# Editing a nanobody against a YdhG-like domain-containing protein

The target is a YdhG-like domain-containing protein from Bacteroidota.

Target sequence: MKTFKDVDEYINIFLSEGQESLKEMRSVITKLLVVPGESISYEMPAYNINGRPLLYFASFKNHIGFYALPSAHAEFYKGLAKYKKGKGSVQFPLAERLPLELISKIVKFRVTKIL

Starting nanobody, numbered sequentially along the chain: EVQLVESGGGVVQPGGSLRLSCAASGFTFSIAFMYWYRQAAGIERELIASIIKNVYTGYVKSVKGRFTISRDNSENTMYLQMNSLRAEDTGLYYCATDTVDGPGGEESLHWGQGTLVTVSS

Backbone model:
Amino acid sequence: MKTFKDVDEYINIFLSEGQESLKEMRSVITKLLVVPGESISYEMPAYNINGRPLLYFASFKNHIGFYALPSAHAEFYKGLAKYKKGKGSVQFPLAERLPLELISKIVKFRVTKIL
Amino acid sequence: EVQLVESGGGVVQPGGSLRLSCAASGFTFSIAFMYWYRQAAGIERELIASIIKNVYTGYVKSVKGRFTISRDNSENTMYLQMNSLRAEDTGLYYCATDTVDGPGGEESLHWGQGTLVTVSS
Repeated sequence: MKTFKDVDEYINIFLSEGQESLKEMRSVITKLLVVPGESISYEMPAYNINGRPLLYFASFKNHIGFYALPSAHAEFYKGLAKYKKGKGSVQFPLAERLPLELISKIVKFRVTKIL
Repeated sequence: EVQLVESGGGVVQPGGSLRLSCAASGFTFSIAFMYWYRQAAGIERELIASIIKNVYTGYVKSVKGRFTISRDNSENTMYLQMNSLRAEDTGLYYCATDTVDGPGGEESLHWGQGTLVTVSS
């Protein structure tokens, strides 16, 4: 059973397309917070501010799963409407460009609510 | 209109200190996402520190422990205290702010003109 020490190790197990998307997602967060609380939780990249949950993401075969907690998903319902939903997540297809502007707005919203 | 004006740059020896200021106007300063970037010759601007409200600060590894970002909401001014300066800290330092409704990323930032920091013996 494979576990990960950190997000770098997690990203390294994927093929180049998956790694690229994961690095883009990570970059959105670090460009807003510089060095957020970053860890592995639920076997996926997890982020916090001052110990409070911010968001999680993971790569799957055909998509990135993105979870920014229910209040953020509800706030951005219209912009997220075209994406499939998984168990507690929004699915961003790997075959398409990540909606980085929308993701950035969602993360900013979550940061503002936590702080 | 958003205006950001940096000051406090100069020439210092390695190991020295400088305090940069960023005077802000034209937006609600107390709730803004505020940033310091720097740009060495020949490379892209680098985000080095962030401050959000008065409760979150973040620093890149290369400056953590040496630089301190702070803000004074009564003066609408952000600061960067730079201690233990090194030659690799030489560059143009920019303050920046993000708008709530912007598209995100570097394109949504409002920028100051920059203030030059030179660390040389």

All structures and binding changes here are computational predictions, with nothing measured in the lab.

## Step 1: F33E and V55W

The binder's F33, in CDR1, rests against target K108 and V111, while V55 in CDR2 leans on target L115. Together, F33E and V55W are likely a large setback.

No reliable pose emerges, so there are no new contacts to inspect. Glutamate may be a poor substitute for aromatic packing, or tryptophan may be too bulky. The starting design remains the baseline.

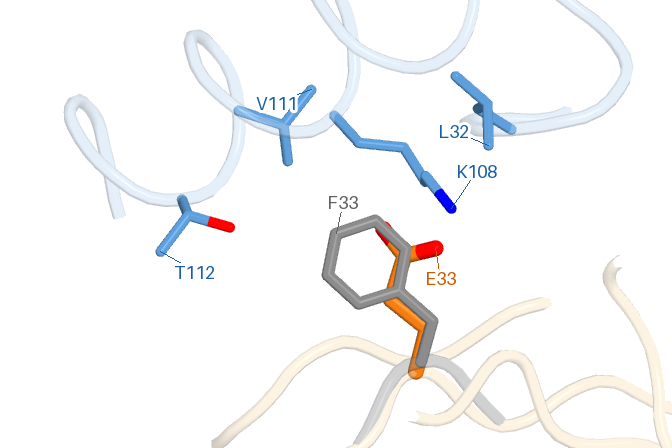
F33E laid onto the earlier pose near target L32, K108, V111 and T112, with the old side chain gray, the new one orange and target residues blue. These views use one predicted model apiece and draw its polar contacts as dashes; only those that persist from model to model count as bonds in the text.

## Step 2: Y56I and G102Q

Y56 in CDR2 hydrogen-bonds to the target's L33 backbone and packs against L33 and L115. G102 in CDR3 only grazes target K105 and K108. In predicted binding, this pair falls far behind the baseline.

The variant cannot be placed with confidence. Isoleucine has neither the ring nor the hydroxyl of tyrosine, a plausible cause, though G102Q may contribute.

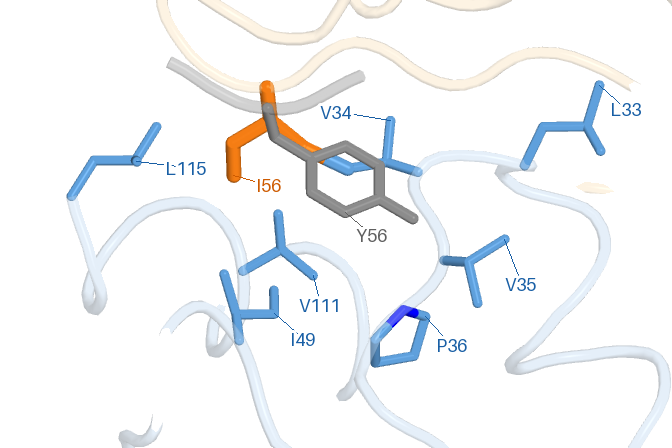
Y56I among target residues including L33, V35, I49 and L115.

## Step 3: Y56T and D98W

Threonine replaces the same tyrosine, and tryptophan replaces CDR3's D98, which lies against target K108 and forms a salt bridge with it. This variant's computed binding is much weaker than the baseline's.

Its pose is uncertain. Threonine keeps a hydroxyl but probably cannot reach as far as tyrosine, and the salt-bridging charge disappears at the same time.

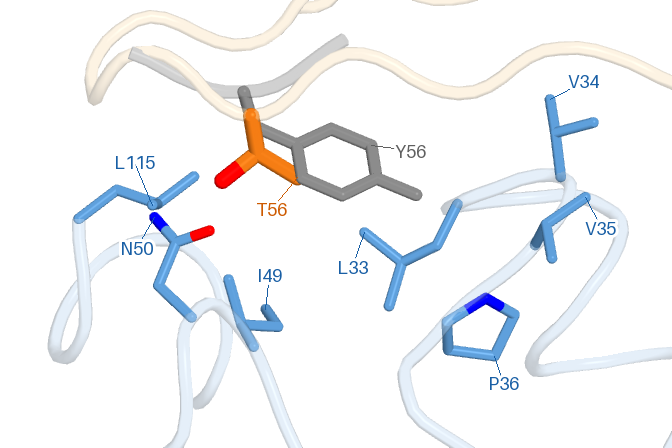
Y56T laid onto the earlier pose, near target L33, V35, I49 and L115.

## Step 4: S50K and G104A

Both old residues make only light contact: S50 in CDR2 with target L32, L33 and V34, and G104 in CDR3 with target S104. S50K with G104A is likely a major loss.

The prediction settles on no clear binding mode. A long, charged lysine may not fit beside that hydrophobic stretch, although alanine could also restrict the CDR3 loop.

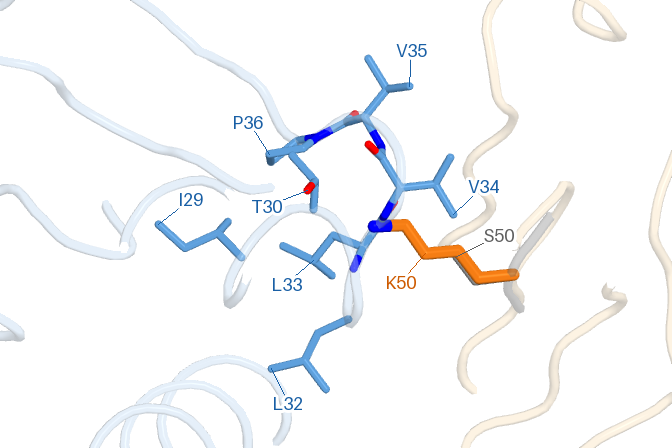
S50K superimposed on the earlier pose, beside target L32, L33 and V34.

## Step 5: S30D and T99N

S30 in CDR1 has no consistent contact with the target, and T99 in CDR3 just brushes target K108. For predicted binding, the pair is neither a gain nor a loss, and it is not kept.

D30 still finds no steady partner. The binder's N99 and G102 gain backbone hydrogen bonds to target K108, but these bring no evident benefit.

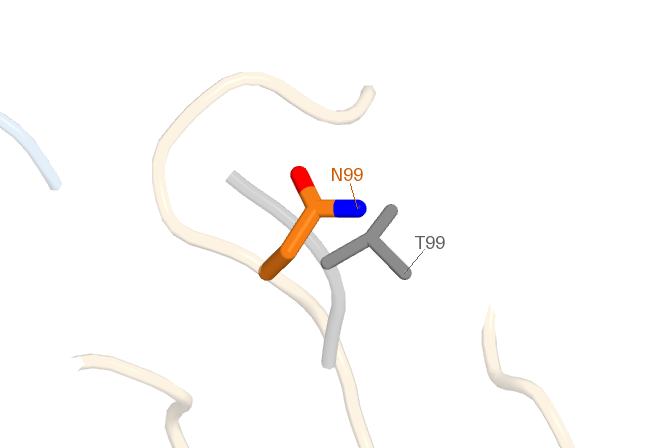
T99N, with no target residue close enough to be drawn.

## Step 6: D98I and G105T

D98I removes the charge that pairs with target K108, while G105T changes a CDR3 glycine that skims target S104. The variant's modelled binding is on par with the baseline, which stays as it is.

I98 still packs against target K108, and T105 remains peripheral. Elsewhere, binder S50 now packs against target V34, and binder V100 and G104 gain backbone hydrogen bonds to target K108 and S104, respectively. These may offset the missing salt bridge.

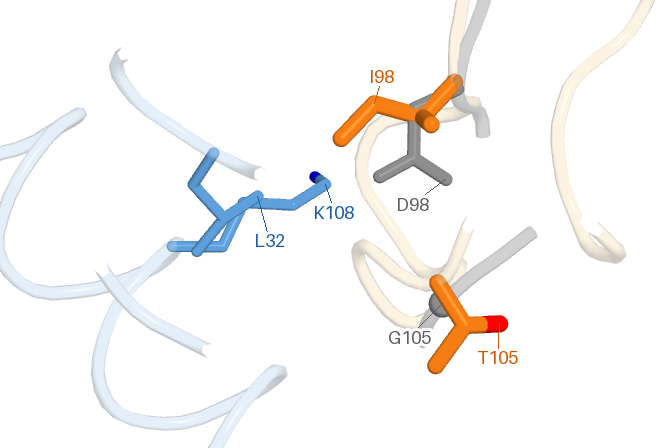
D98I and G105T, with target L32 and K108.

## Step 7: I52F and D101P

I52 in CDR2 sits against target V111 and L115, whereas D101 in CDR3 has no steady partner. I52F with D101P is likely a setback.

There is no trustworthy pose to explain it. Phenylalanine preserves hydrophobicity but may have an unsuitable shape, and proline could bend CDR3 unfavorably.

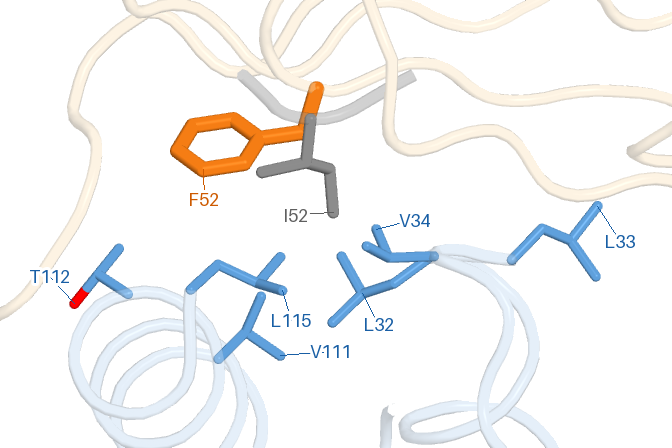
I52F near target L33, V111, T112 and L115.

## Step 8: Y59I

Y59 in CDR2 has only glancing contact with target V34 and V35. In terms of predicted binding, Y59I is an improvement, and it becomes the baseline.

I59 touches those residues just as lightly, but binder S50 gains a hydrogen bond to the target's L33 backbone. The benefit may therefore be indirect, with the smaller side chain letting CDR2 settle against the target.

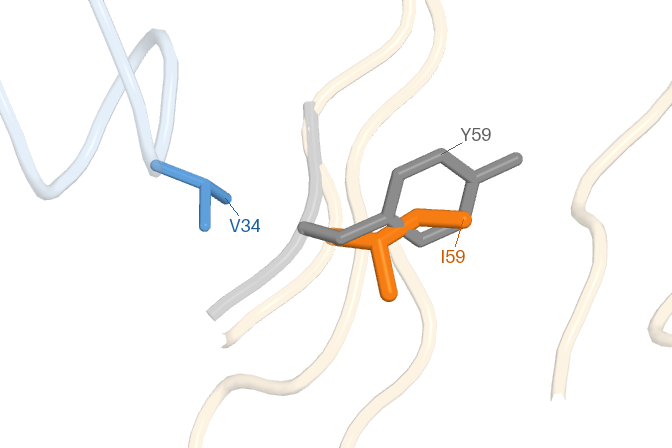
Y59I beside target V34.

## Step 9: F33Y and Y56F

These edits add a hydroxyl to one binder ring and remove it from another. In the new baseline, F33 contacts target L32, K108 and V111. Y56 hydrogen-bonds to the target backbone at L33 and V35 and packs against L33, I49 and L115. The variant's expected binding is far weaker than the baseline's.

No dependable pose results. F56 cannot make tyrosine's side-chain hydrogen bonds, and Y33 may push a polar group into a greasy patch. Either could account for the loss.

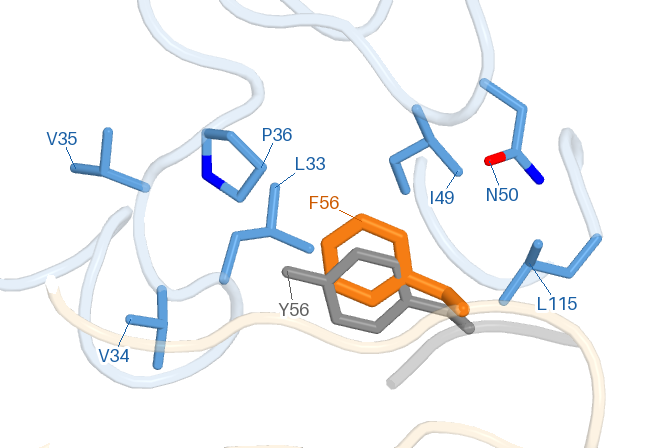
Y56F with target L33, V35, I49 and L115.

## Step 10: P103A

P103 in CDR3 rests on target E101. Changing it to alanine is likely a wash, so the baseline is unchanged.

A103 packs against both E101 and K105 of the target helix. The proline ring appears dispensable, but the added contact yields no clear gain.

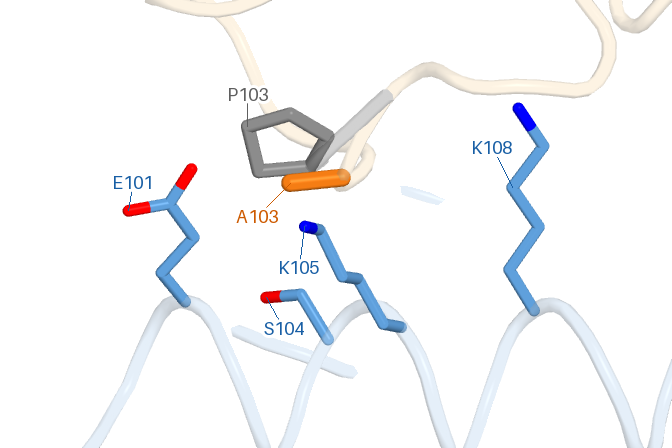
P103A beside target E101, S104, K105 and K108.

## Step 11: Y56T and D101I

Y56T shortens the binder side chain that reaches the target's L33 and V35 backbone. D101I replaces a CDR3 residue that now grazes target K105 and K108. For computed binding, this is a long way backward from the baseline.

The binder again lacks a convincing placement. Y56T has now fared badly with different partner edits, which points toward the missing tyrosine without isolating it.

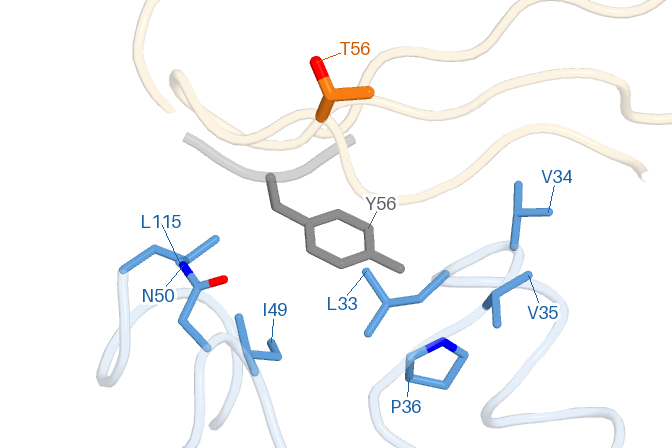
Y56T near target L33, V35, I49 and N50.

## Step 12: V55R and P103A

The binder's V55 makes a backbone hydrogen bond to target N50 and leans on L115, while P103 contacts target E101. This variant's predicted binding is stronger than the baseline's, and both edits are carried forward.

R55 keeps valine's contacts. A103 packs against target E101 and K105 and adds a backbone hydrogen bond to S104, while binder D98 stops packing against target K108. Since P103A alone is neutral, V55R seems to supply the gain, by itself or together with alanine. Its contacts do not show why.

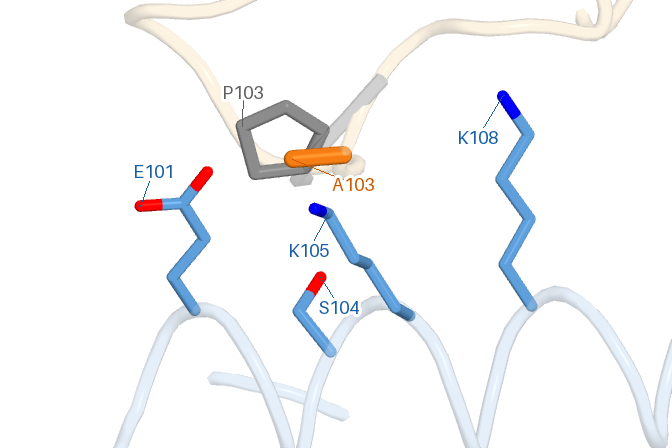
P103A with target E101, S104, K105 and K108 around it.

## Step 13: S50W and G102E

Binder S50 hydrogen-bonds to the target's L33 backbone, and binder G102 makes a backbone hydrogen bond to target K108. S50W with G102E is likely a severe setback.

The complex cannot be modelled confidently. As with S50K, a large side chain may not fit where serine does. Replacing the flexible glycine could also disturb CDR3.

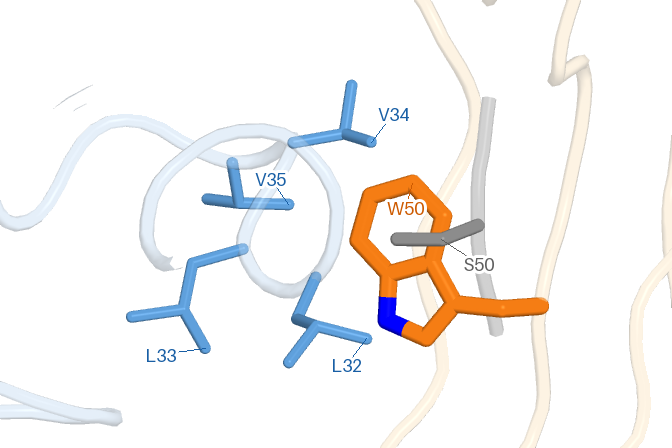
S50W next to target L32, L33, V34 and V35.

## Step 14: K53H and G58I

Both positions are in CDR2, where K53 lies against target L115 and G58 lightly meets target L33 and V34. In modelled binding, the pair drops well below the baseline, a large loss.

No firm pose is available. Isoleucine may crowd a spot where glycine allows a close approach, or histidine may fail to reproduce the packing of lysine's long chain.

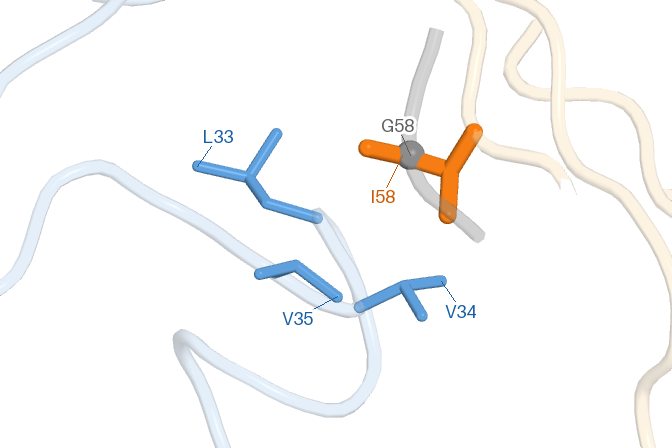
G58I beside target L33, V34 and V35.

## Step 15: I59Y and D101E

I59Y restores the original tyrosine at a position skimming target V34 and V35. D101E lengthens a binder side chain that just reaches target K108. The variant's computed binding is weaker than the baseline's.

Y59 keeps the same faint contacts, and the binder's E101 has no steady partner. Binder D98 regains its packing against target K108, while A103 loses its packing against target K105. The result fits the preference for isoleucine in step 8, though D101E may share the blame.

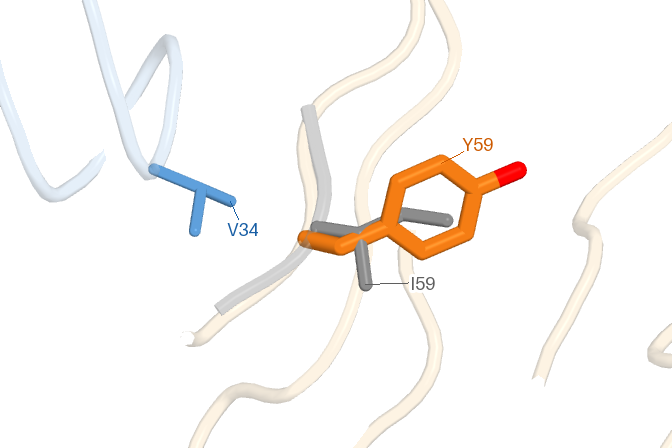
I59Y beside target V34.

## Step 16: V100A and G105T

These CDR3 residues sit at the fringe, V100 brushing target K108 and G105 brushing target L32 and S104. V100A with G105T is likely an improvement, and both join the baseline.

A100 still only grazes target K108, and T105 lightly meets target E101 and S104. Binder G104 gains a backbone hydrogen bond to target S104, as it does in step 6, which also includes G105T. Threonine may help shape the loop, but that earlier pair is neutral, so neither edit earns sole credit.

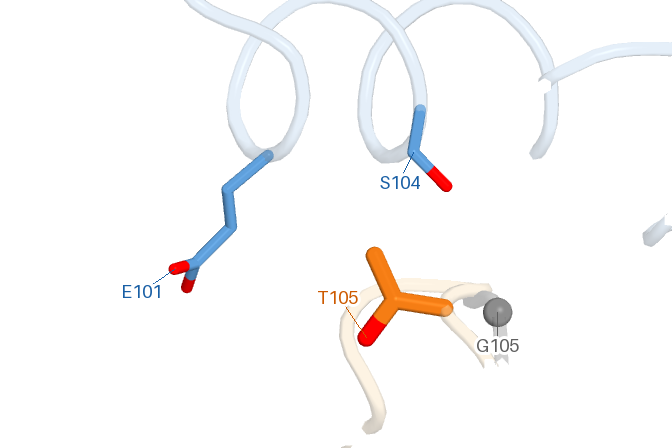
G105T near target E101 and S104.

## Step 17: G58I and D98Q

G58I adds bulk where the binder skims target L33 and V34, and D98Q neutralizes the salt-bridge partner of target K108. As for predicted binding, the pair is a large decline from the baseline.

The pose is unresolved. G58I is the stronger suspect, since it also features in step 14 and losing D98's charge is tolerated in step 6. Neither edit is tested alone, however.

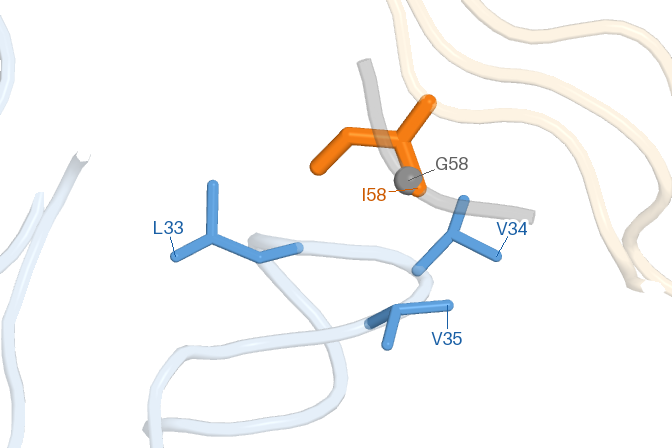
G58I with target L33, V34 and V35.

## Step 18: F33D and Y56F

F33D puts an acid where the binder packs against target L32, K108 and V111. Y56F removes the hydroxyl from the residue bonded to the target's L33 and V35 backbone. This variant's expected binding is much weaker than the baseline's.

The binder adopts a different pose, with D33 forming a salt bridge to target K108 and F56 lying against target F109 and K113. Those contacts apparently cannot replace the original packing and hydrogen bonds.

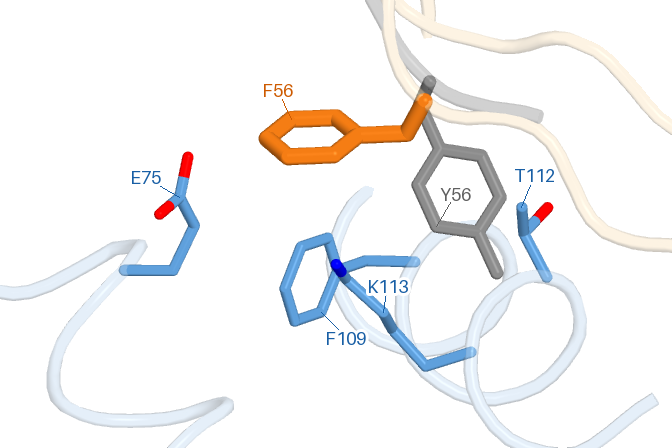
Y56F with the old binder laid onto the new pose, near target E75, F109, T112 and K113.

## The resulting design and what this target wants

The best design comes from step 16. It carries V55R, Y59I, V100A, P103A and G105T, and its predicted binding is far better than the starting design's, with a confidently modelled interface.

Final sequence: EVQLVESGGGVVQPGGSLRLSCAASGFTFSIAFMYWYRQAAGIERELIASIIKNRYTGIVKSVKGRFTISRDNSENTMYLQMNSLRAEDTGLYYCATDTADGAGTEESLHWGQGTLVTVSS

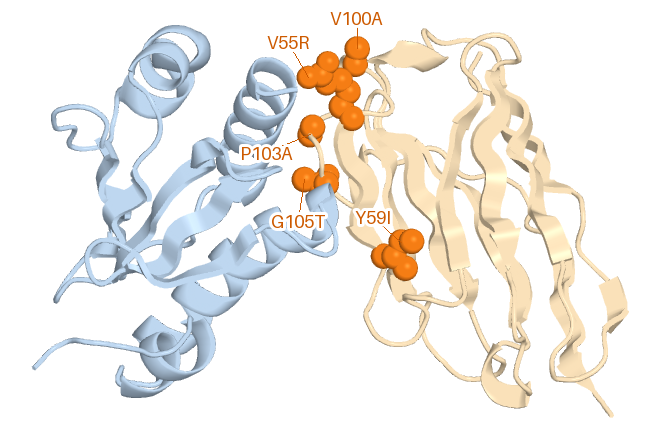
The whole final complex, with the target pale blue, the binder pale orange and side chains that differ from the start as orange spheres.

The predictions favor a binder that covers the target's hydrophobic residues and hydrogen-bonds to the backbone beside them. Binder F33 supplies a nonpolar ring against target L32, K108 and V111. Binder Y35 and Y56 combine packing with bonds to the target backbone, Y35 at L32 and Y56 at L33 and V35, and the small, polar S50 also bonds to target L33. Framework L47 covers target K31 and V34, while binder I52, K53, R55 and Y56 gather around target L115. Isoleucine is preferred to tyrosine at binder position 59, and arginine to valine at 55, at least alongside A103.

Along the target helix from E101 to K108, the favored CDR3 works largely through backbone hydrogen bonds from T99, G102, A103 and G104, with compact A100 and T105 nearby. Binder D98 and E106 add salt bridges to target K108 and K31, respectively, although the D98 bridge can be replaceable.

The predictions argue against replacing binder F33 or Y56, even conservatively, and against bulk at S50 or G58. These warnings all rest on paired edits, but every variant that alters one of those positions is predicted to bind far more weakly.